Q: A lone histidine is the only aromatic residue in this site on a LysR family transcriptional regulator from Pseudomonadota.

The target sequence is: MEIDEDMTLKKIQTVLAFMRCGNLSKTAAEMQLSNVSVHKALHSLESALRCPLFKNEGRNLIPLKSAYVFEERAQKIVQDIFITVNKTREA

The starting minibinder, 69 residues long, is: SPEISEEEFERALETLKYVAEQSAPDLTEEVIERDAEEIYEDYPGLRNPEPKRRFVRRFRRFLRRLRAR

How are replacements in the binder judged?

A: Each step is compared with the current lead, the best design so far. The structures are predictions, and every verdict on binding is computed from their interfaces rather than measured.

Q: What does E21G do in the binder's first helix?

A: It is predicted to destabilize the complex. Glu21 only grazes target Arg59, yet the glycine variant has no reliable placement. That contact explains little; glycine's flexibility may weaken the helix.

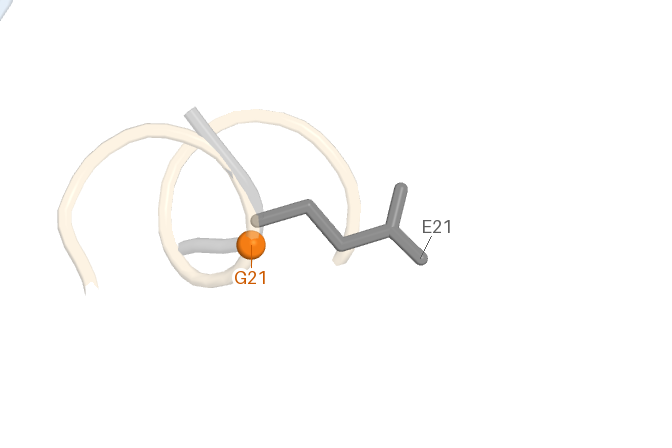
E21G has no target residue close enough to draw; close-ups show old side chains gray, new ones orange and target residues blue. In every panel, a dashed line is a polar contact in that particular model; the text goes by what most predictions agree on, which may be fewer bonds.

Q: And Y18R, in the same helix?

A: This replacement is predicted to stabilize the complex and gives a new lead. Tyr18 rests against target His39 and Asn56, hydrogen bonding to the latter, while Arg18 keeps only the Asn56 packing. Binder Gln22 switches its hydrogen bond from the target's Arg59 backbone to Asn56. A hydrogen bond to target Asn35 and a salt bridge to target Lys40 also disappear, so the contacts leave the gain unexplained.

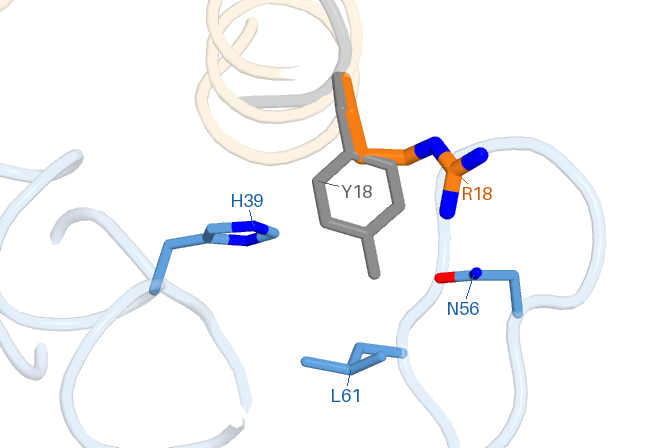
Y18R with target His39, Asn56 and Leu61.

Q: What about V19Y next door?

A: Strong destabilization is predicted. Val19 nestles against target Asn35, Val36 and His39, whereas the tyrosine variant cannot be docked with confidence. The ring is probably too large for that space.

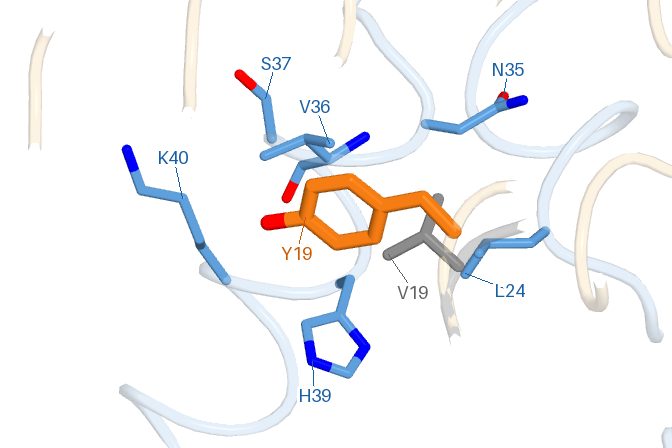
V19Y overlaid on the earlier design's pose, with target Asn35, Val36 and His39.

Q: How do E21I and D35L fare together?

A: They are predicted to destabilize the complex severely, leaving its arrangement uncertain. Binder Glu21 hardly reaches the target, but Asp35, in the binder's second helix, hydrogen bonds to the backbone of target Asn35 and Val36. Leucine's side chain cannot do that, a plausible cause, though this step does not separate the two replacements.

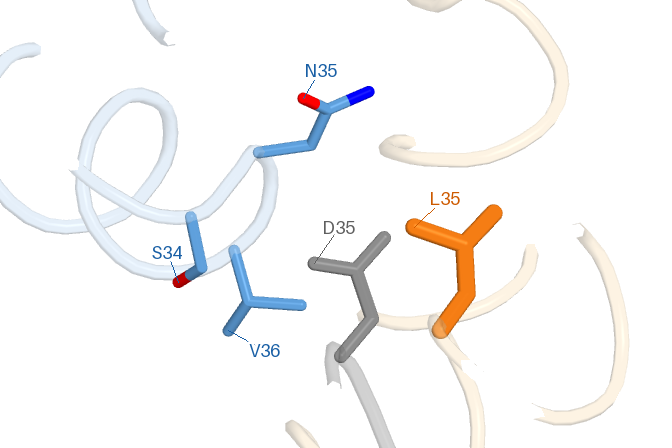
D35L with target Ser34, Asn35 and Val36.

Q: And S23N with R69K?

A: This pair is also expected to be strongly destabilizing. In the current lead, Ser23 hydrogen bonds to target Asn35 and, through its backbone, to target Ser25, while the binder's terminal Arg69 lies near the like charge of target Arg59. The variant has no dependable binding geometry, and neither replacement can be blamed alone.

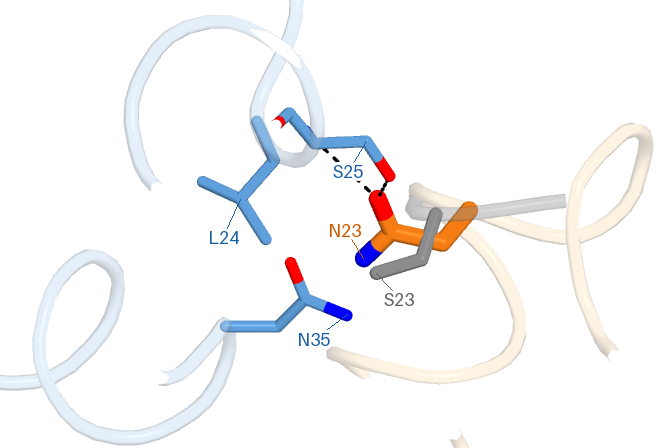
S23N with target Leu24, Ser25 and Asn35.

Q: What does S23Y do by itself?

A: It is predicted to destabilize the complex greatly. Serine fits close to target Ser25 and Asn35, and with tyrosine no convincing placement emerges. This end of the first helix seems to have little spare room.

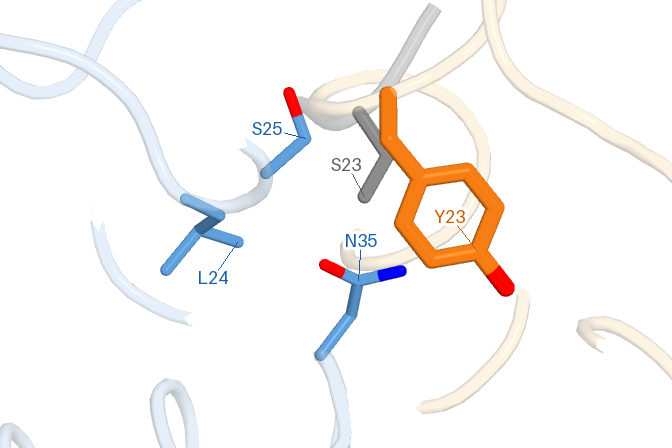
S23Y with target Leu24, Ser25 and Asn35.

Q: What happens with R34A in the second helix?

A: Predicted stability is essentially unchanged, so the current lead stays. Arg34 lies against target Ser34, which alanine scarcely reaches. Binder Glu38 also leaves that serine but regains its salt bridge to target Lys40, perhaps compensating.

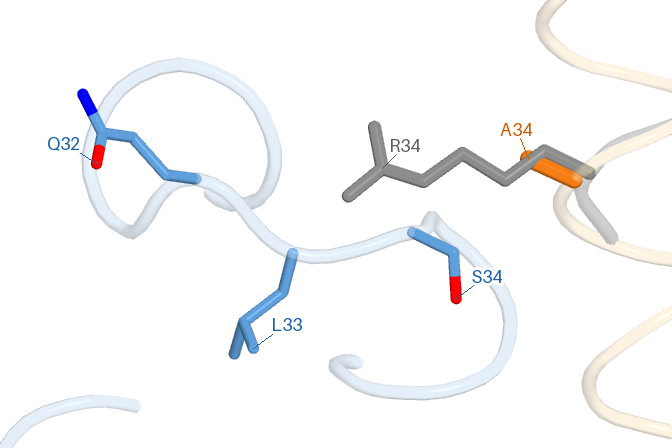
R34A with target Gln32, Leu33 and Ser34.

Q: And reversing the charge with R34D?

A: Again the modelled complex is about as stable, and arginine stays. Aspartate only brushes target Ser34, and binder Glu38 loses its packing there. Neither that packing nor the positive charge appears essential.

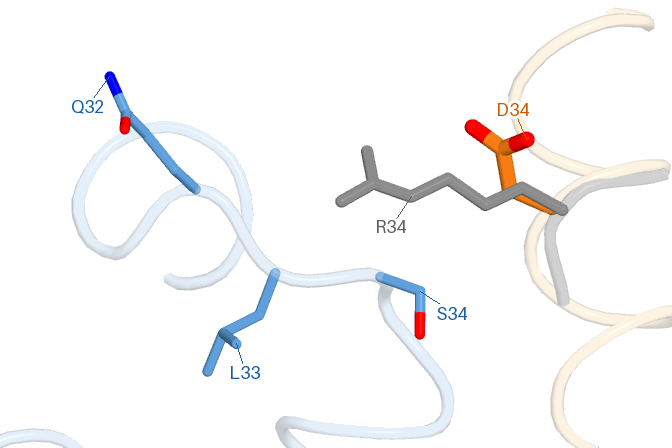
R34D with target Gln32, Leu33 and Ser34.

Q: What about L66I in the third helix?

A: The prediction is neutral, and the replacement is not kept. Leu66 has a marginal contact with target Arg59 and isoleucine has no consistent one, so there seems little to lose.

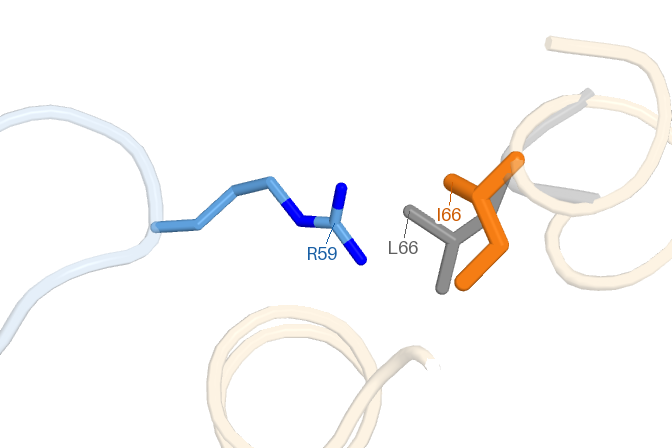
L66I with target Arg59.

Q: How does V19I fare?

A: It is predicted to destabilize the complex. Isoleucine still meets target Asn35, Val36 and His39. However, binder Asp35 loses its hydrogen bonds to the backbone of the first two, gaining one to the asparagine's side chain. As with tyrosine, extra bulk is the likely problem, here perhaps nudging the second helix out of position.

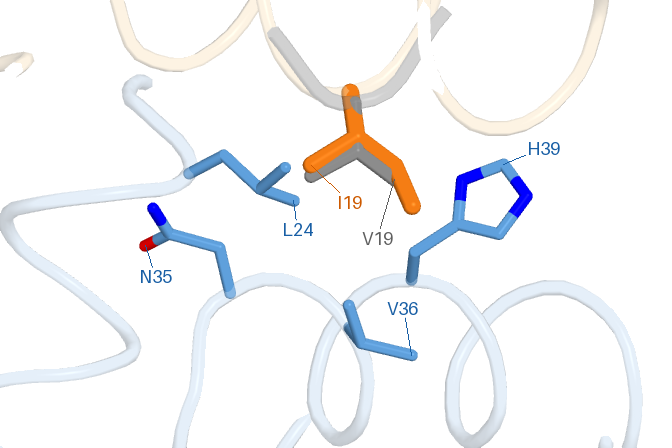
V19I with target Leu24, Asn35, Val36 and His39.

Q: What does V31Q do in the second helix?

A: This step is predicted to stabilize the complex, and it joins Y18R in the current lead. Val31 just reaches target Asn35. The longer glutamine packs against and hydrogen bonds to both target Asn35 and Ser25, including the serine's backbone. Its amide can donate and accept hydrogen bonds, which probably suits this polar patch. Nearby, the backbones of binder Gln22 and Asp26 gain bonds to target Leu24 and Ser25, respectively.

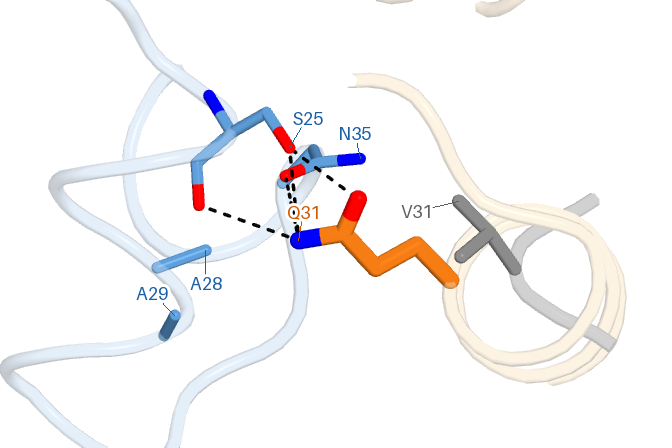
V31Q with target Ser25, Ala28, Ala29 and Asn35.

Q: And R34K?

A: No appreciable change in stability is predicted, so the lead keeps arginine. Both long, positive side chains lie along target Leu33 and Ser34.

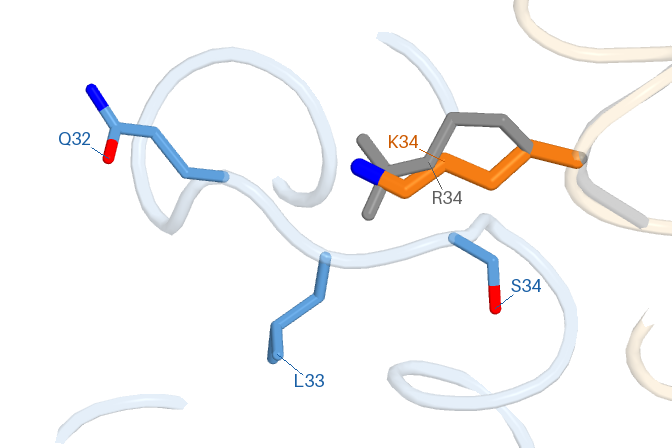
R34K with target Gln32, Leu33 and Ser34.

Q: What comes of S23K with L66A?

A: The computed result is a large destabilization, with no trustworthy placement. In the current lead, Ser23 sits against target Ser25 and Leu66 against target Arg59. Crowding by lysine would fit the tyrosine result at that position, but shortening the leucine could also contribute.

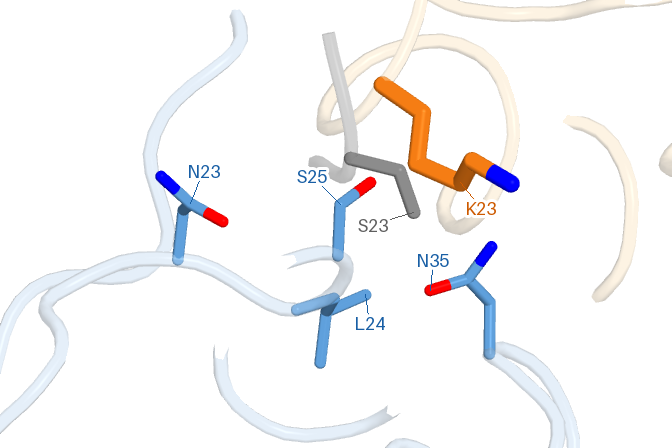
S23K with target Asn23, Leu24, Ser25 and Asn35.

Q: And Q22L with S23A?

A: Together they are predicted to stabilize the complex, and both are carried forward. Leu22 gives up glutamine's hydrogen bond to target Asn56, keeps its packing against target Leu24 and Leu61, and adds target Asn60. Ala23 stays against target Ser25, and both new residues bond through their backbones to target Asn23. Binder Arg18 now hydrogen bonds to the target's Asn56 and Gly58 backbone. A leucine among leucines makes chemical sense, as does a small alanine, but their contributions are not separated.

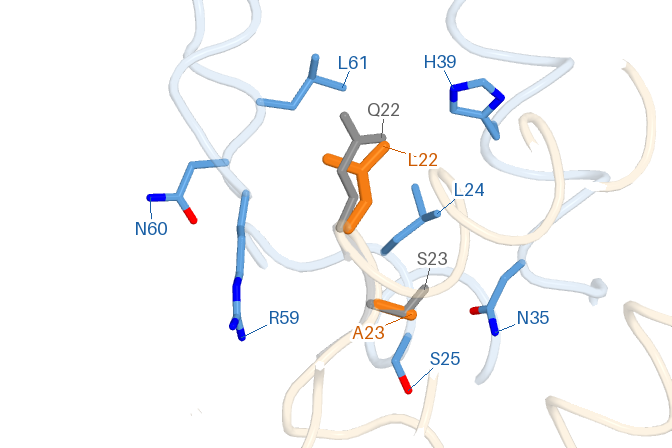
Q22L and S23A with target Leu24, Ser25, Asn60 and Leu61.

Q: What does going back with Q31V do?

A: Restoring valine is predicted to destabilize the complex, so glutamine stays. Its hydrogen bonds and packing with target Ser25 give way to a glancing contact with target Asn35, and binder Asp26 loses its salt bridge to target Lys26. This supports a role for glutamine in organizing the patch.

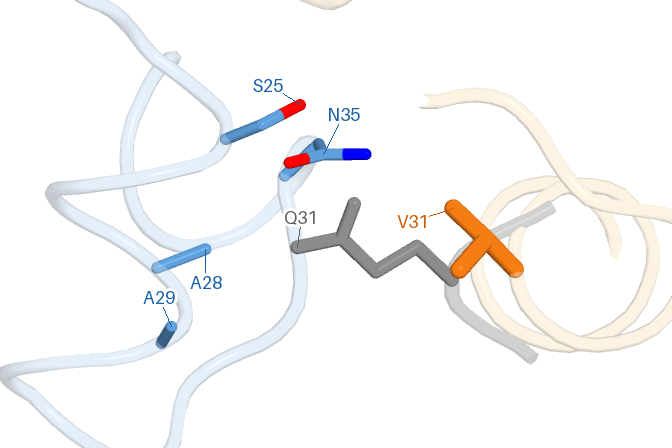
Q31V with target Ser25, Ala28, Ala29 and Asn35.

Q: What about A23P?

A: Proline is expected to destabilize the complex sharply, and the binder's position becomes uncertain. Ala23 touches target Ser25 and bonds through its backbone to target Asn23. Proline's ring restricts the backbone and removes its amide hydrogen, probably distorting this close fit.

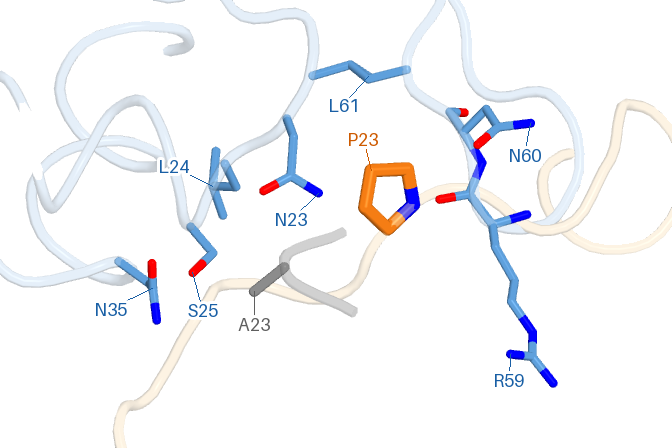
A23P overlaid on the earlier design's pose, with target Asn23, Leu24 and Ser25.

Q: And E21D?

A: Predicted stability stays about level, and the lead is unchanged. Aspartate packs against target Arg59 and forms a salt bridge where glutamate only grazes it. Binder Leu66 loses its contact with that arginine, possibly cancelling the benefit.

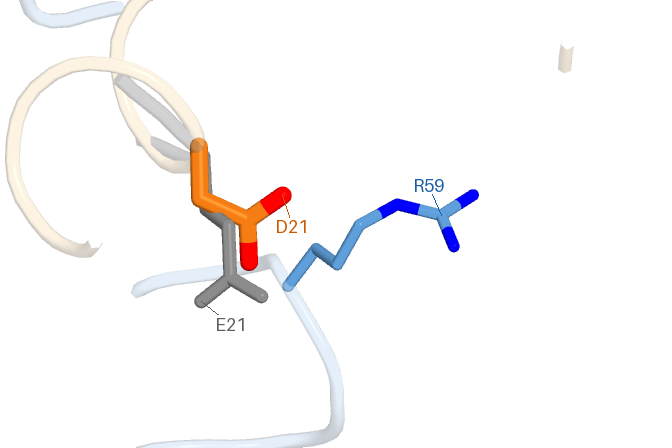
E21D with target Arg59.

Q: Which design is best overall?

A: The one carrying Y18R, Q22L, S23A and V31Q. It is predicted to form a far more stable complex than the starting design, with a confidently modelled interface.

Its sequence is: SPEISEEEFERALETLKRVAELAAPDLTEEQIERDAEEIYEDYPGLRNPEPKRRFVRRFRRFLRRLRAR

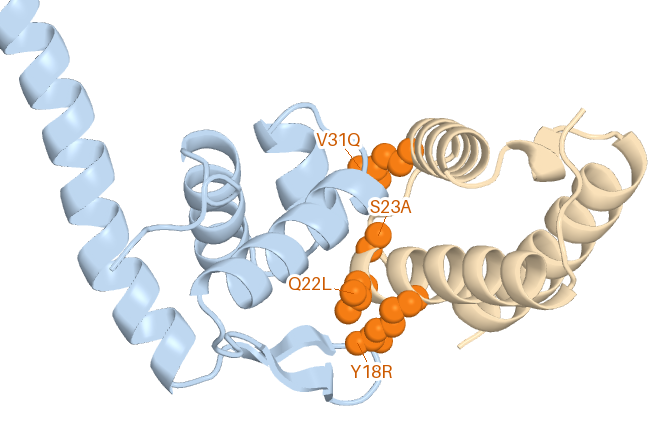
The final complex, with the target pale blue, the binder pale orange and side chains that differ from the start as orange spheres.

Q: What does this target want from a binder?

A: On the binder's first helix, the predictions favor Arg18 near target Asn56, a compact Val19 against target Asn35, Val36 and His39, and a hydrophobic Leu22 against target Leu24 and Leu61, paired with a small Ala23 beside it.

On the second helix, they favor a polar Gln31 reaching target Ser25. The best model also keeps binder Asp35 bonded to the target backbone, binder Ile39 against target Val36, and the binder's acidic Glu38 and Asp42 paired with target Lys40, although none of these is varied alone. Binder position 34 tolerates small, acidic or basic side chains.

The predictions argue against extra bulk at binder position 19, large residues or proline at 23, glycine at 21 and valine at 31.